A phenylalanine, its large ring set on a helix among small alanines, is the most distinctive residue of the surface considered here. It belongs to type III pantothenate kinase (coaX) from Pseudoalteromonas translucida, and the binder is an antibody Fv. Every structure and binding outcome below is a computational prediction, not a measurement.

Target sequence: MKLLIDVGNTSLKAKLWQNEQVQACDLNNLPWHAITHVIYACVGRSELLNAILAQAAFNSISCFEAKVTKTLGGLTCAYEHFNNLGIDRWLALIASFTLYPNKACIVVDAGTATTIDVLNCDGQHLGGWILPGLDLMTRSLTQNTQRVFDDENTPFTNQLGINTPNGLKNGALVATIGAINQAKPYLNDKNTQIIFAGGYGSLLQQQFKESIFDPMLVIKGLNYWYELDENSNKL

Starting design: VH: EVQLVQSGAEVKKPGSSVKVSCKASGGTFSSYAISWVRQAPGQGLEWMGVIIPIFGVPNYAQKFQGRVTITADESTSTAYMELSSLRSEDTAVYYCARDYYDSSGYYLDYWGQGTLVTVSS VL: NFMLTQPHSVSESPGKTVTISCTRSSGSIASNYVQWYQQRPGSAPTTVIYEDNQRPSGVPDRFSGSIDSSSNSASLTISGLKTEDEADYYCQSYDSSNHYVVFGGGTKLTVL

The two are predicted to dock like this:
Amino acid sequence: MKLLIDVGNTSLKAKLWQNEQVQACDLNNLPWHAITHVIYACVGRSELLNAILAQAAFNSISCFEAKVTKTLGGLTCAYEHFNNLGIDRWLALIASFTLYPNKACIVVDAGTATTIDVLNCDGQHLGGWILPGLDLMTRSLTQNTQRVFDDENTPFTNQLGINTPNGLKNGALVATIGAINQAKPYLNDKNTQIIFAGGYGSLLQQQFKESIFDPMLVIKGLNYWYELDENSNKL
Amino acid sequence: EVQLVQSGAEVKKPGSSVKVSCKASGGTFSSYAISWVRQAPGQGLEWMGVIIPIFGVPNYAQKFQGRVTITADESTSTAYMELSSLRSEDTAVYYCARDYYDSSGYYLDYWGQGTLVTVSS
Amino acid sequence: NFMLTQPHSVSESPGKTVTISCTRSSGSIASNYVQWYQQRPGSAPTTVIYEDNQRPSGVPDRFSGSIDSSSNSASLTISGLKTEDEADYYCQSYDSSNHYVVFGGGTKLTVL
């Protein structure tokens, strides 16, 4: 089985990969004798990642850090300076490309930032957008204006707001939906799959008929990155 | 600021066991490896094994397989080394040391004061 | 599954330079970083060189480390010898194939 690790700026996510499925794991009770590979992506420093890599070395387990490349298998990165693309965006593209073959994809990761990436059916990443995430949109107004206030109990909806909390929250959601809809003209809609990940991915998915929410998209991308990278070396 | 304080000297009879403690302070305990190293009188350093406390899975030098047990208790920030079936040649100073490990390197950067274990009849 | 071999003892006069060798028996010395520890009588070891040639804070620049791939060895060089440098010195590396720490046999440095 493989140990898949995604290190973000605020947290480390670890999952096991076995039988083509993501499985939960407990870092205090990892099956080190059954793990054959550690596949990871890292955006910053992590003492916990360093400990995992040390334990892997002690158990003769090979470790692989995912990196952005201009091409991987049939997938091509849009960025001229491909290392400027965030590794999490690249992994989400890899997973989307692998899971939805021959489909154009709009890939939305709704976390601290909302990222929207456009992938055509031929595996060409066409580029994308970076937006403030829903919470950051609302916080930017409440922290930077005197007359805009928030109510924690007010939901995000796509309706016109008739009070300040509704206007704030619904405006953030509508702006995000609008950005996602603006990505559609870059693709042929017949085979387009919209895929949502991240903490607000489920909320956004509910706004788009026939879209998919996959909270494990980036983690799956780690496994597929490794498989595609390994197949390239087999020739 | 990292300090490793070991338990006191012990006198043991052949065939018995000893358990030495190593309490860490002044830093993160759970994610740093703790190695155990011994030194017989007039002899060199001999690595015995290592544990990363959060994982709880020790790795032992082949010479000590079957006689050594290394454990860690995260709640007390304490690592333990137990050596069984003691012989006179196990008379040594036993050290714990924190392993520094990152993408750049690996070395023992903080050492305990040592624990003398004397095995005599 | 390798050994690190050091001379049993070396001696030199104050102000002079000494080099202590550390030869790896199998595999390349360059495969893993080499550390050097100083141990004075009755004390725990302390690091004087890590990662082949790096000095921890507080270690004088007269201590230096190097790697020689042709002789498959690491060296600790101490220039401007002082009487306080009299100690046992150990090299150390990691055996990635057997997943454990390897120490050299140690070198007693005498400053006369």

Binder residues are marked VH or VL and numbered sequentially along each chain, not by an antibody scheme. The starting design has no reliably predicted position on the target.

## Mutant 1

Q: What does VH p.Ile54Phe/p.Asp102Leu do to the starting design?

A: It fares just as poorly in silico and is dropped. An aromatic ring in CDR-H2 and a leucine in place of a CDR-H3 charge add hydrophobic surface, but no dependable binding mode emerges.

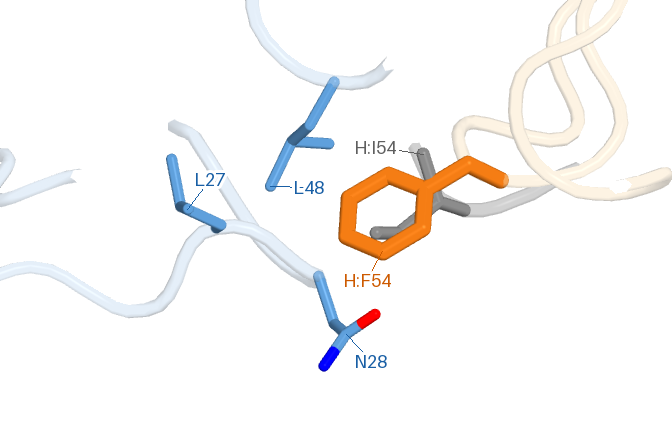
VH p.Ile54Phe, with the old side chain in gray, the new one in orange, and target Leu27, Asn28 and Leu48 in blue. Throughout, dashed lines are the polar contacts of just the one model drawn; the discussion ignores those that don't recur across predictions.

## Mutant 2

Q: How does VH p.Ile54Met/p.Val57Thr/p.Pro58Thr, all in CDR-H2, compare with the start?

A: The two are equally poor in silico, so the start stays. A flexible methionine and two hydroxyl-bearing threonines leave the placement uncertain, with no contacts to interpret.

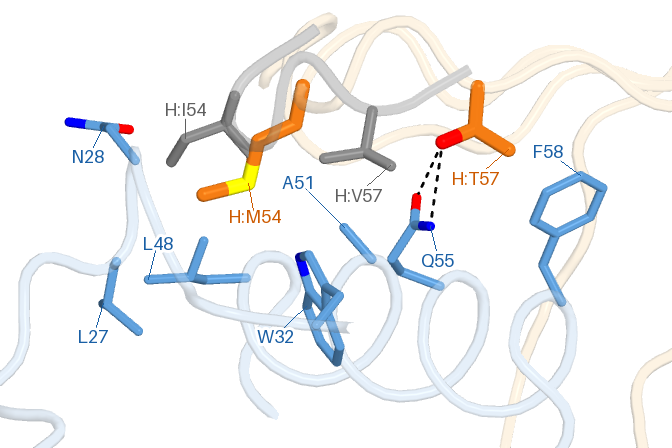
VH p.Ile54Met/p.Val57Thr, with target residues including Trp32, Gln55 and Phe58.

## Mutant 3

Q: What about VH p.Ile54Leu/p.Val57Ile/p.Pro58Ala at the same positions?

A: This also ties with the start in silico and is set aside. Reshaping two aliphatic side chains and removing the rigid proline is not enough to settle the Fv on a site.

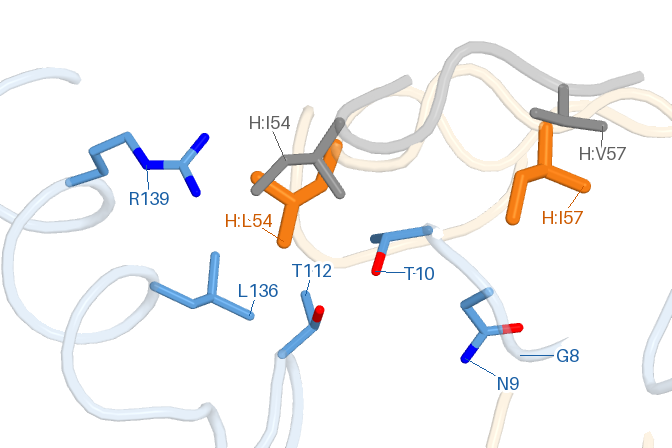
VH p.Ile54Leu/p.Val57Ile, with the old binder overlaid on the new pose, and target residues including Asn9, Leu136 and Arg139.

## Mutant 4

Q: What follows from VH p.Val57Thr/p.Pro58Ala/p.Tyr106Trp/p.Leu108Phe, spanning CDR-H2 and CDR-H3?

A: It outperforms the start by a wide margin in silico and becomes the best design so far. The Fv now has a defined position: VH Thr57 hydrogen-bonds to target Gln55, and VH Trp106 rests against target Phe58. VH Ala58 and Phe108 make no lasting target contact.

VH Thr57 and Ala58 each appeared earlier without benefit, which suggests a role for the CDR-H3 changes or for the combination. No single change can take the credit, and all four are carried forward.

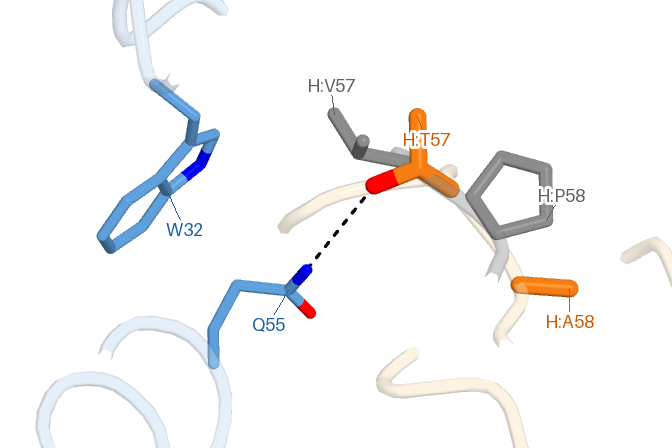
VH p.Val57Thr/p.Pro58Ala, with target Trp32 and Gln55.

## Mutant 5

Q: How does the single CDR-H2 change VH p.Phe55Leu fare?

A: In silico it severely underperforms mutant 4 and is discarded. VH Phe55 nestles against target Trp32, Ala51, Ile52 and Gln55, whereas with leucine the Fv cannot be placed reliably. Since leucine is also hydrophobic, this patch probably needs the size and flat face of the ring.

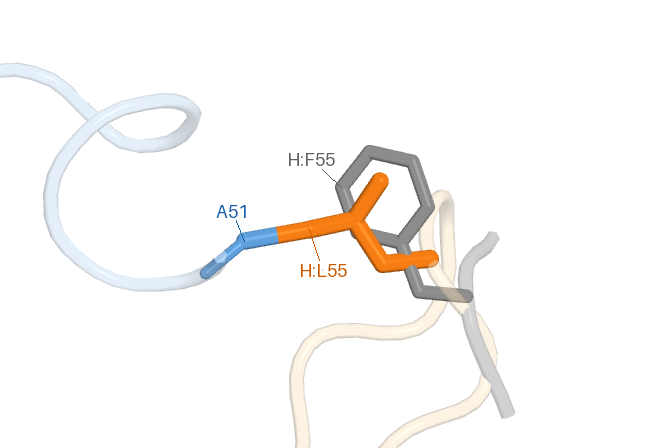
VH p.Phe55Leu and target Ala51, with the old binder overlaid on the new pose.

## Mutant 6

Q: What happens with VH p.Ser103Arg/p.Trp106Tyr in CDR-H3?

A: The pair greatly underperforms in silico, leaving mutant 4 in place. VH Ser103 had no stable target contact, while VH Trp106 lay against target Phe58. The binding mode now becomes uncertain, and either the added charge or the smaller, more polar ring could be responsible.

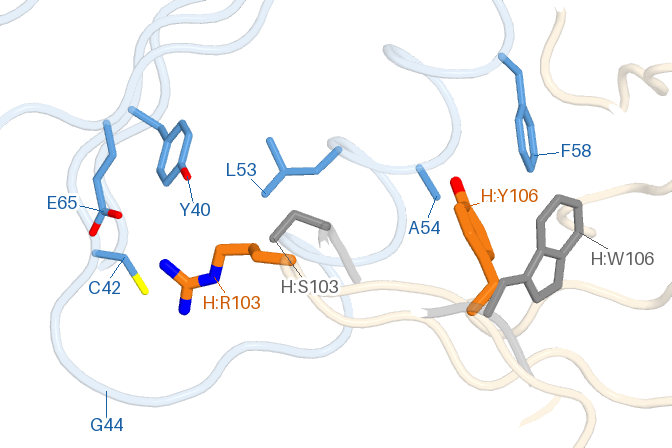
VH p.Ser103Arg/p.Trp106Tyr, with target residues including Leu53, Phe58 and Glu65.

## Mutant 7

Q: Where does VH p.Ser103Phe/p.Ser104Arg/p.Trp106Tyr land?

A: It slightly underperforms mutant 4 in silico and is not kept. VH Phe103 reaches target Leu53, VH Tyr106 maintains the contact with target Phe58, and VH Arg104, like the serine before it, finds no steady partner. Tyrosine can therefore fit here, and the new hydrophobic contact may partly offset a cost elsewhere.

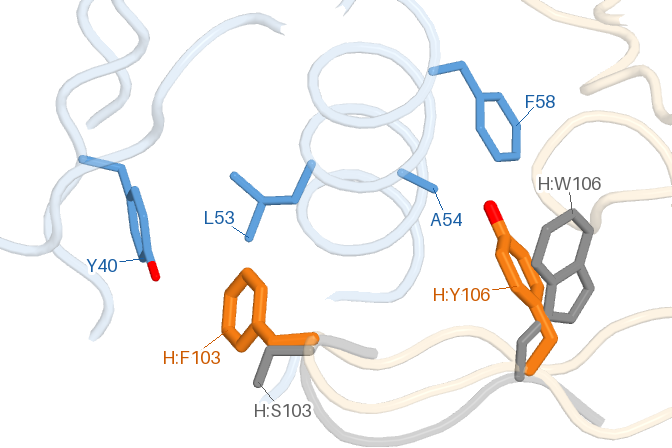
VH p.Ser103Phe/p.Trp106Tyr, with target Tyr40, Leu53, Ala54 and Phe58.

## Mutant 8

Q: What is the effect of VH p.Val50Arg/p.Trp106Tyr/p.Phe108Leu?

A: Mutant 4 outperforms it in silico and remains the best design so far. VH Val50 in CDR-H2 and VH Trp106 both touched target Phe58, and the mutant has no dependable placement. A long, charged arginine plausibly suits that ring less well than valine, though the two accompanying reversions blur the cause.

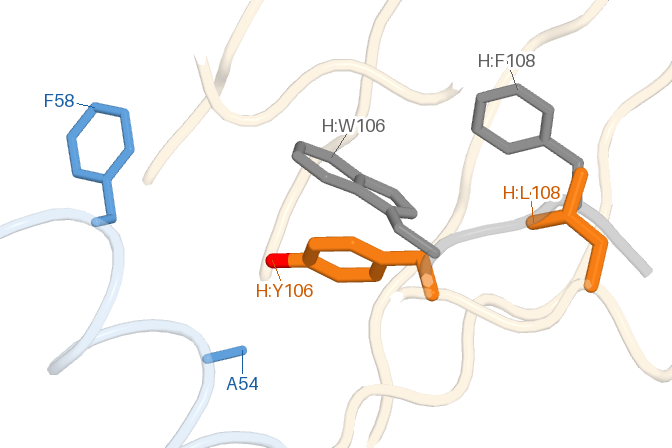
VH p.Trp106Tyr/p.Phe108Leu, with target Ala54 and Phe58.

## Mutant 9

Q: How does VH p.Asp99Ser/p.Ser103Thr, in CDR-H3, compare?

A: By a small margin it outperforms mutant 4 in silico, and both changes are kept. VH position 99 loses a charge but has no steady target contact either way. VH Thr103, one methyl group larger than serine, grazes target Leu53. Nearby, VH Tyr101 gains contact with target Leu53 and VH Trp106 with target Ala54, so the loop may sit more snugly on the helix.

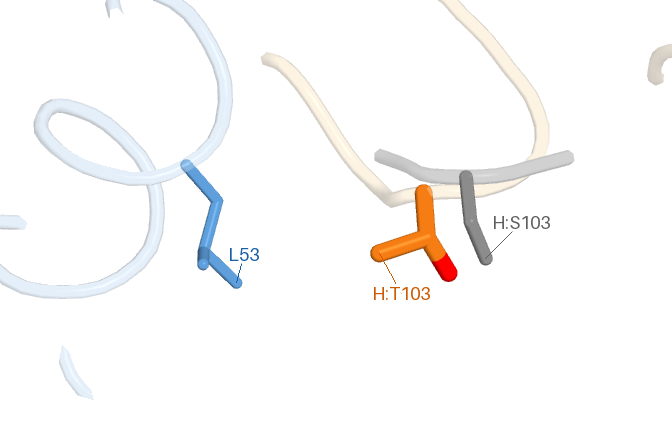
VH p.Ser103Thr, with target Leu53.

## Mutant 10

Q: What does VH p.Thr103Arg do on its own?

A: It is about level with mutant 9 in silico and is not adopted. Where threonine only brushed target Leu53, arginine lies against it, hydrogen-bonds to target Tyr40 and forms a salt bridge with target Glu65. However, VH Tyr32 loses its hydrogen bond and packing with target Glu47, perhaps cancelling the gain. Arginine is thus tolerated here, at least alongside VH Ser99 and Trp106.

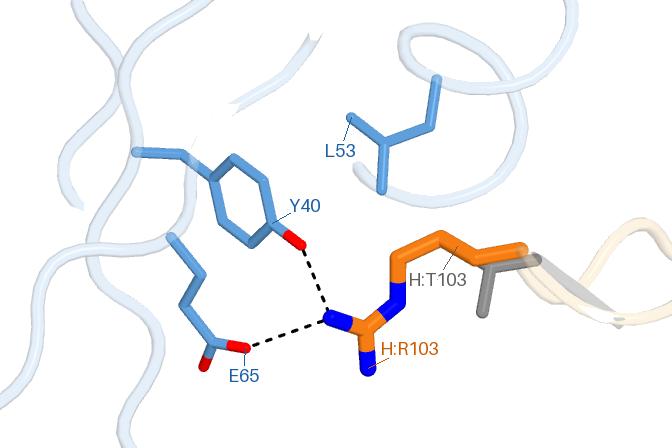
VH p.Thr103Arg, with target Tyr40, Leu53 and Glu65.

## Mutant 11

Q: What comes of VH p.Ser99Asp/p.Thr103Trp/p.Trp106Tyr?

A: This set underperforms mutant 9 heavily in silico and is dropped. VH Trp106 had covered target Ala54 and Phe58, and now no trustworthy complex is predicted. Losing that indole, adding bulk near target Leu53 and restoring the aspartate could each contribute.

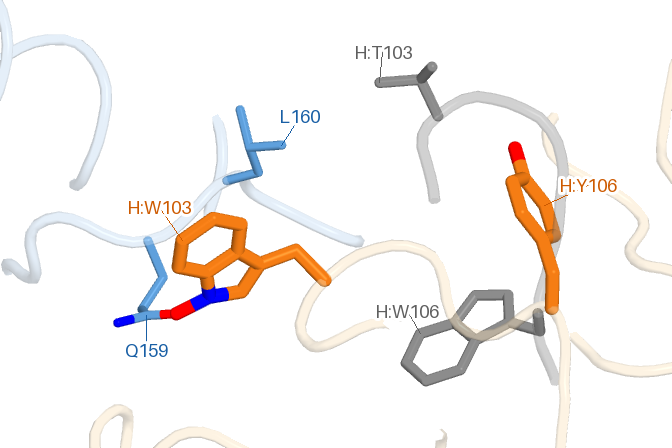
VH p.Thr103Trp/p.Trp106Tyr and target Gln159 and Leu160, with the old binder overlaid on the new pose.

## Mutant 12

Q: How does VH p.Ser30Arg/p.Ser31Thr, in CDR-H1, fare?

A: It outperforms mutant 9 in silico and takes over as the best design so far. VH Thr31 keeps serine's contact with target Leu48 and adds target Ala51, plausibly through its extra methyl. VH Arg30 just reaches target Asn28, where serine had no partner.

Elsewhere, VH Phe55 picks up target Leu30, and hydrogen bonds form from framework VH Glu74 to target Asn28 and from VL His99 to target Ser60. VH Trp106 loses target Ala54. The benefit may therefore reflect a small adjustment across the interface.

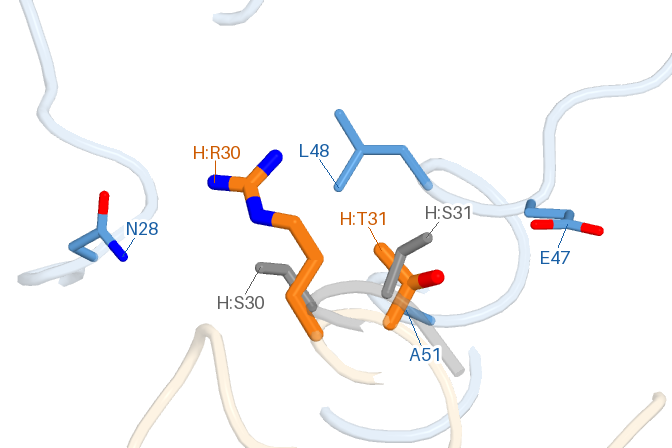
VH p.Ser30Arg/p.Ser31Thr, with target Asn28, Glu47, Leu48 and Ala51.

## Mutant 13

Q: What happens with VH p.Phe55His?

A: It underperforms mutant 12 sharply in silico and is rejected. Phenylalanine contacted target Leu30, Trp32, Ala51, Ile52 and Gln55, while histidine leaves the placement unresolved. Histidine is flat but smaller and polar. Together with the leucine result, this suggests that the patch favors a side chain both aromatic and hydrophobic.

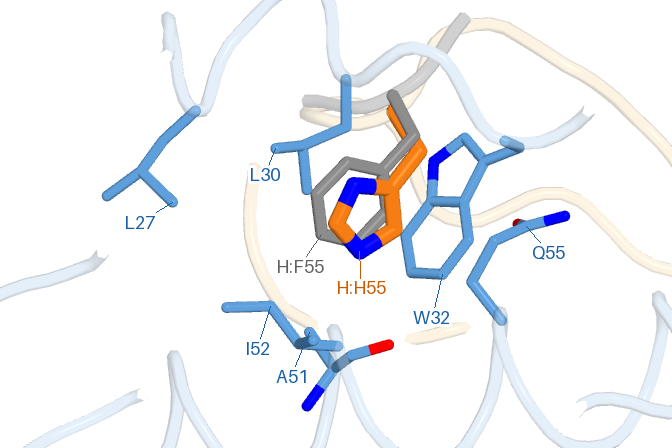
VH p.Phe55His, with target residues including Leu30, Trp32, Ile52 and Gln55.

## Mutant 14

Q: Where does VH p.Thr31Ser/p.Trp106Phe land?

A: In silico it roughly matches mutant 12, which is retained. VH Phe106 preserves the contact with target Phe58, but VH Ser31 gives up target Leu48 and only skims target Glu47 and Ala51. VL His99 also loses target Ser60. In possible compensation, VH Arg30 hydrogen-bonds to target Asn28, and VH Ile54 meets target Leu27 and Asn28.

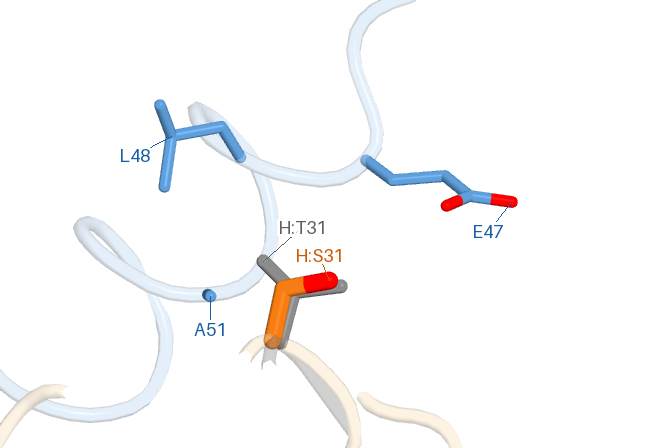
VH p.Thr31Ser, with target Glu47, Leu48 and Ala51.

## Mutant 15

Q: What is the effect of VH p.Asp102Ser/p.Trp106Phe?

A: The pair outperforms mutant 12 in silico and is kept. VH Phe106 lies against target Phe58 as tryptophan did, and neither residue at VH position 102 holds a target contact, so the contacts do not explain the gain. Removing the charge may help, or phenylalanine may offer a benefit that was masked in mutant 14.

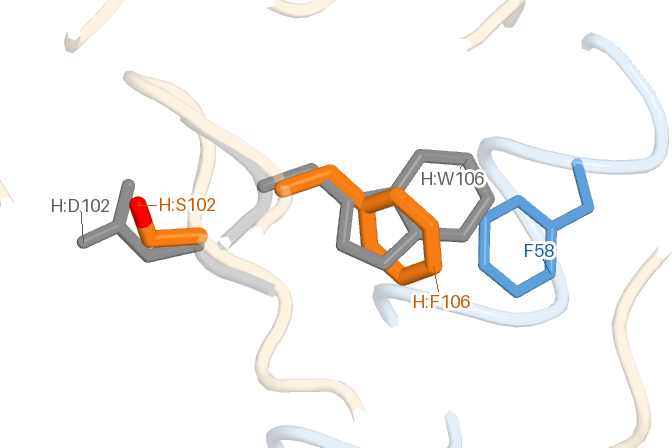
VH p.Asp102Ser/p.Trp106Phe, with target Phe58.

## What the target wants

Mutant 15 is the best design overall. It far outperforms the start in silico, and its interface is predicted with confidence. It carries VH p.Ser30Arg/p.Ser31Thr/p.Val57Thr/p.Pro58Ala/p.Asp99Ser/p.Asp102Ser/p.Ser103Thr/p.Tyr106Phe/p.Leu108Phe.

Final design: VH: EVQLVQSGAEVKKPGSSVKVSCKASGGTFRTYAISWVRQAPGQGLEWMGVIIPIFGTANYAQKFQGRVTITADESTSTAYMELSSLRSEDTAVYYCARSYYSTSGFYFDYWGQGTLVTVSS VL: NFMLTQPHSVSESPGKTVTISCTRSSGSIASNYVQWYQQRPGSAPTTVIYEDNQRPSGVPDRFSGSIDSSSNSASLTISGLKTEDEADYYCQSYDSSNHYVVFGGGTKLTVL

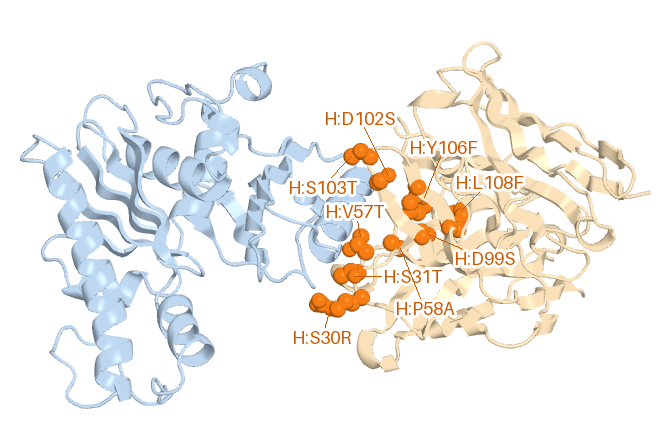
The final complex, with the target in pale blue, the binder in pale orange, and side chains that differ from the start as orange spheres.

The predictions favor hydrophobic cover for the helix bearing target Phe58. VH Val50, Ile52 and Phe106 surround that ring, with tryptophan also serving at VH position 106. VH Phe55 occupies the patch by target Trp32, VH Tyr101 lies over target Leu53, Ala54 and Ala57, and VH Thr31 meets target Leu48 and Ala51.

Hydrogen bonds complete the modelled interface. VH Asn59 engages target Gln55 and the backbone of target Phe58, while VL His99 in CDR-L3 engages the backbone of target Ala57. VH Glu74 and the VH Ile54 backbone hold target Asn28, and the VH Tyr101 backbone holds target Asn50.

The favored designs also have small, neutral residues at VH positions 99 and 102, although neither change was tested alone. The predictions argue most directly against leucine or histidine at VH position 55. They more tentatively disfavor arginine at VH position 50 and tyrosine at VH position 106, both judged only alongside other changes.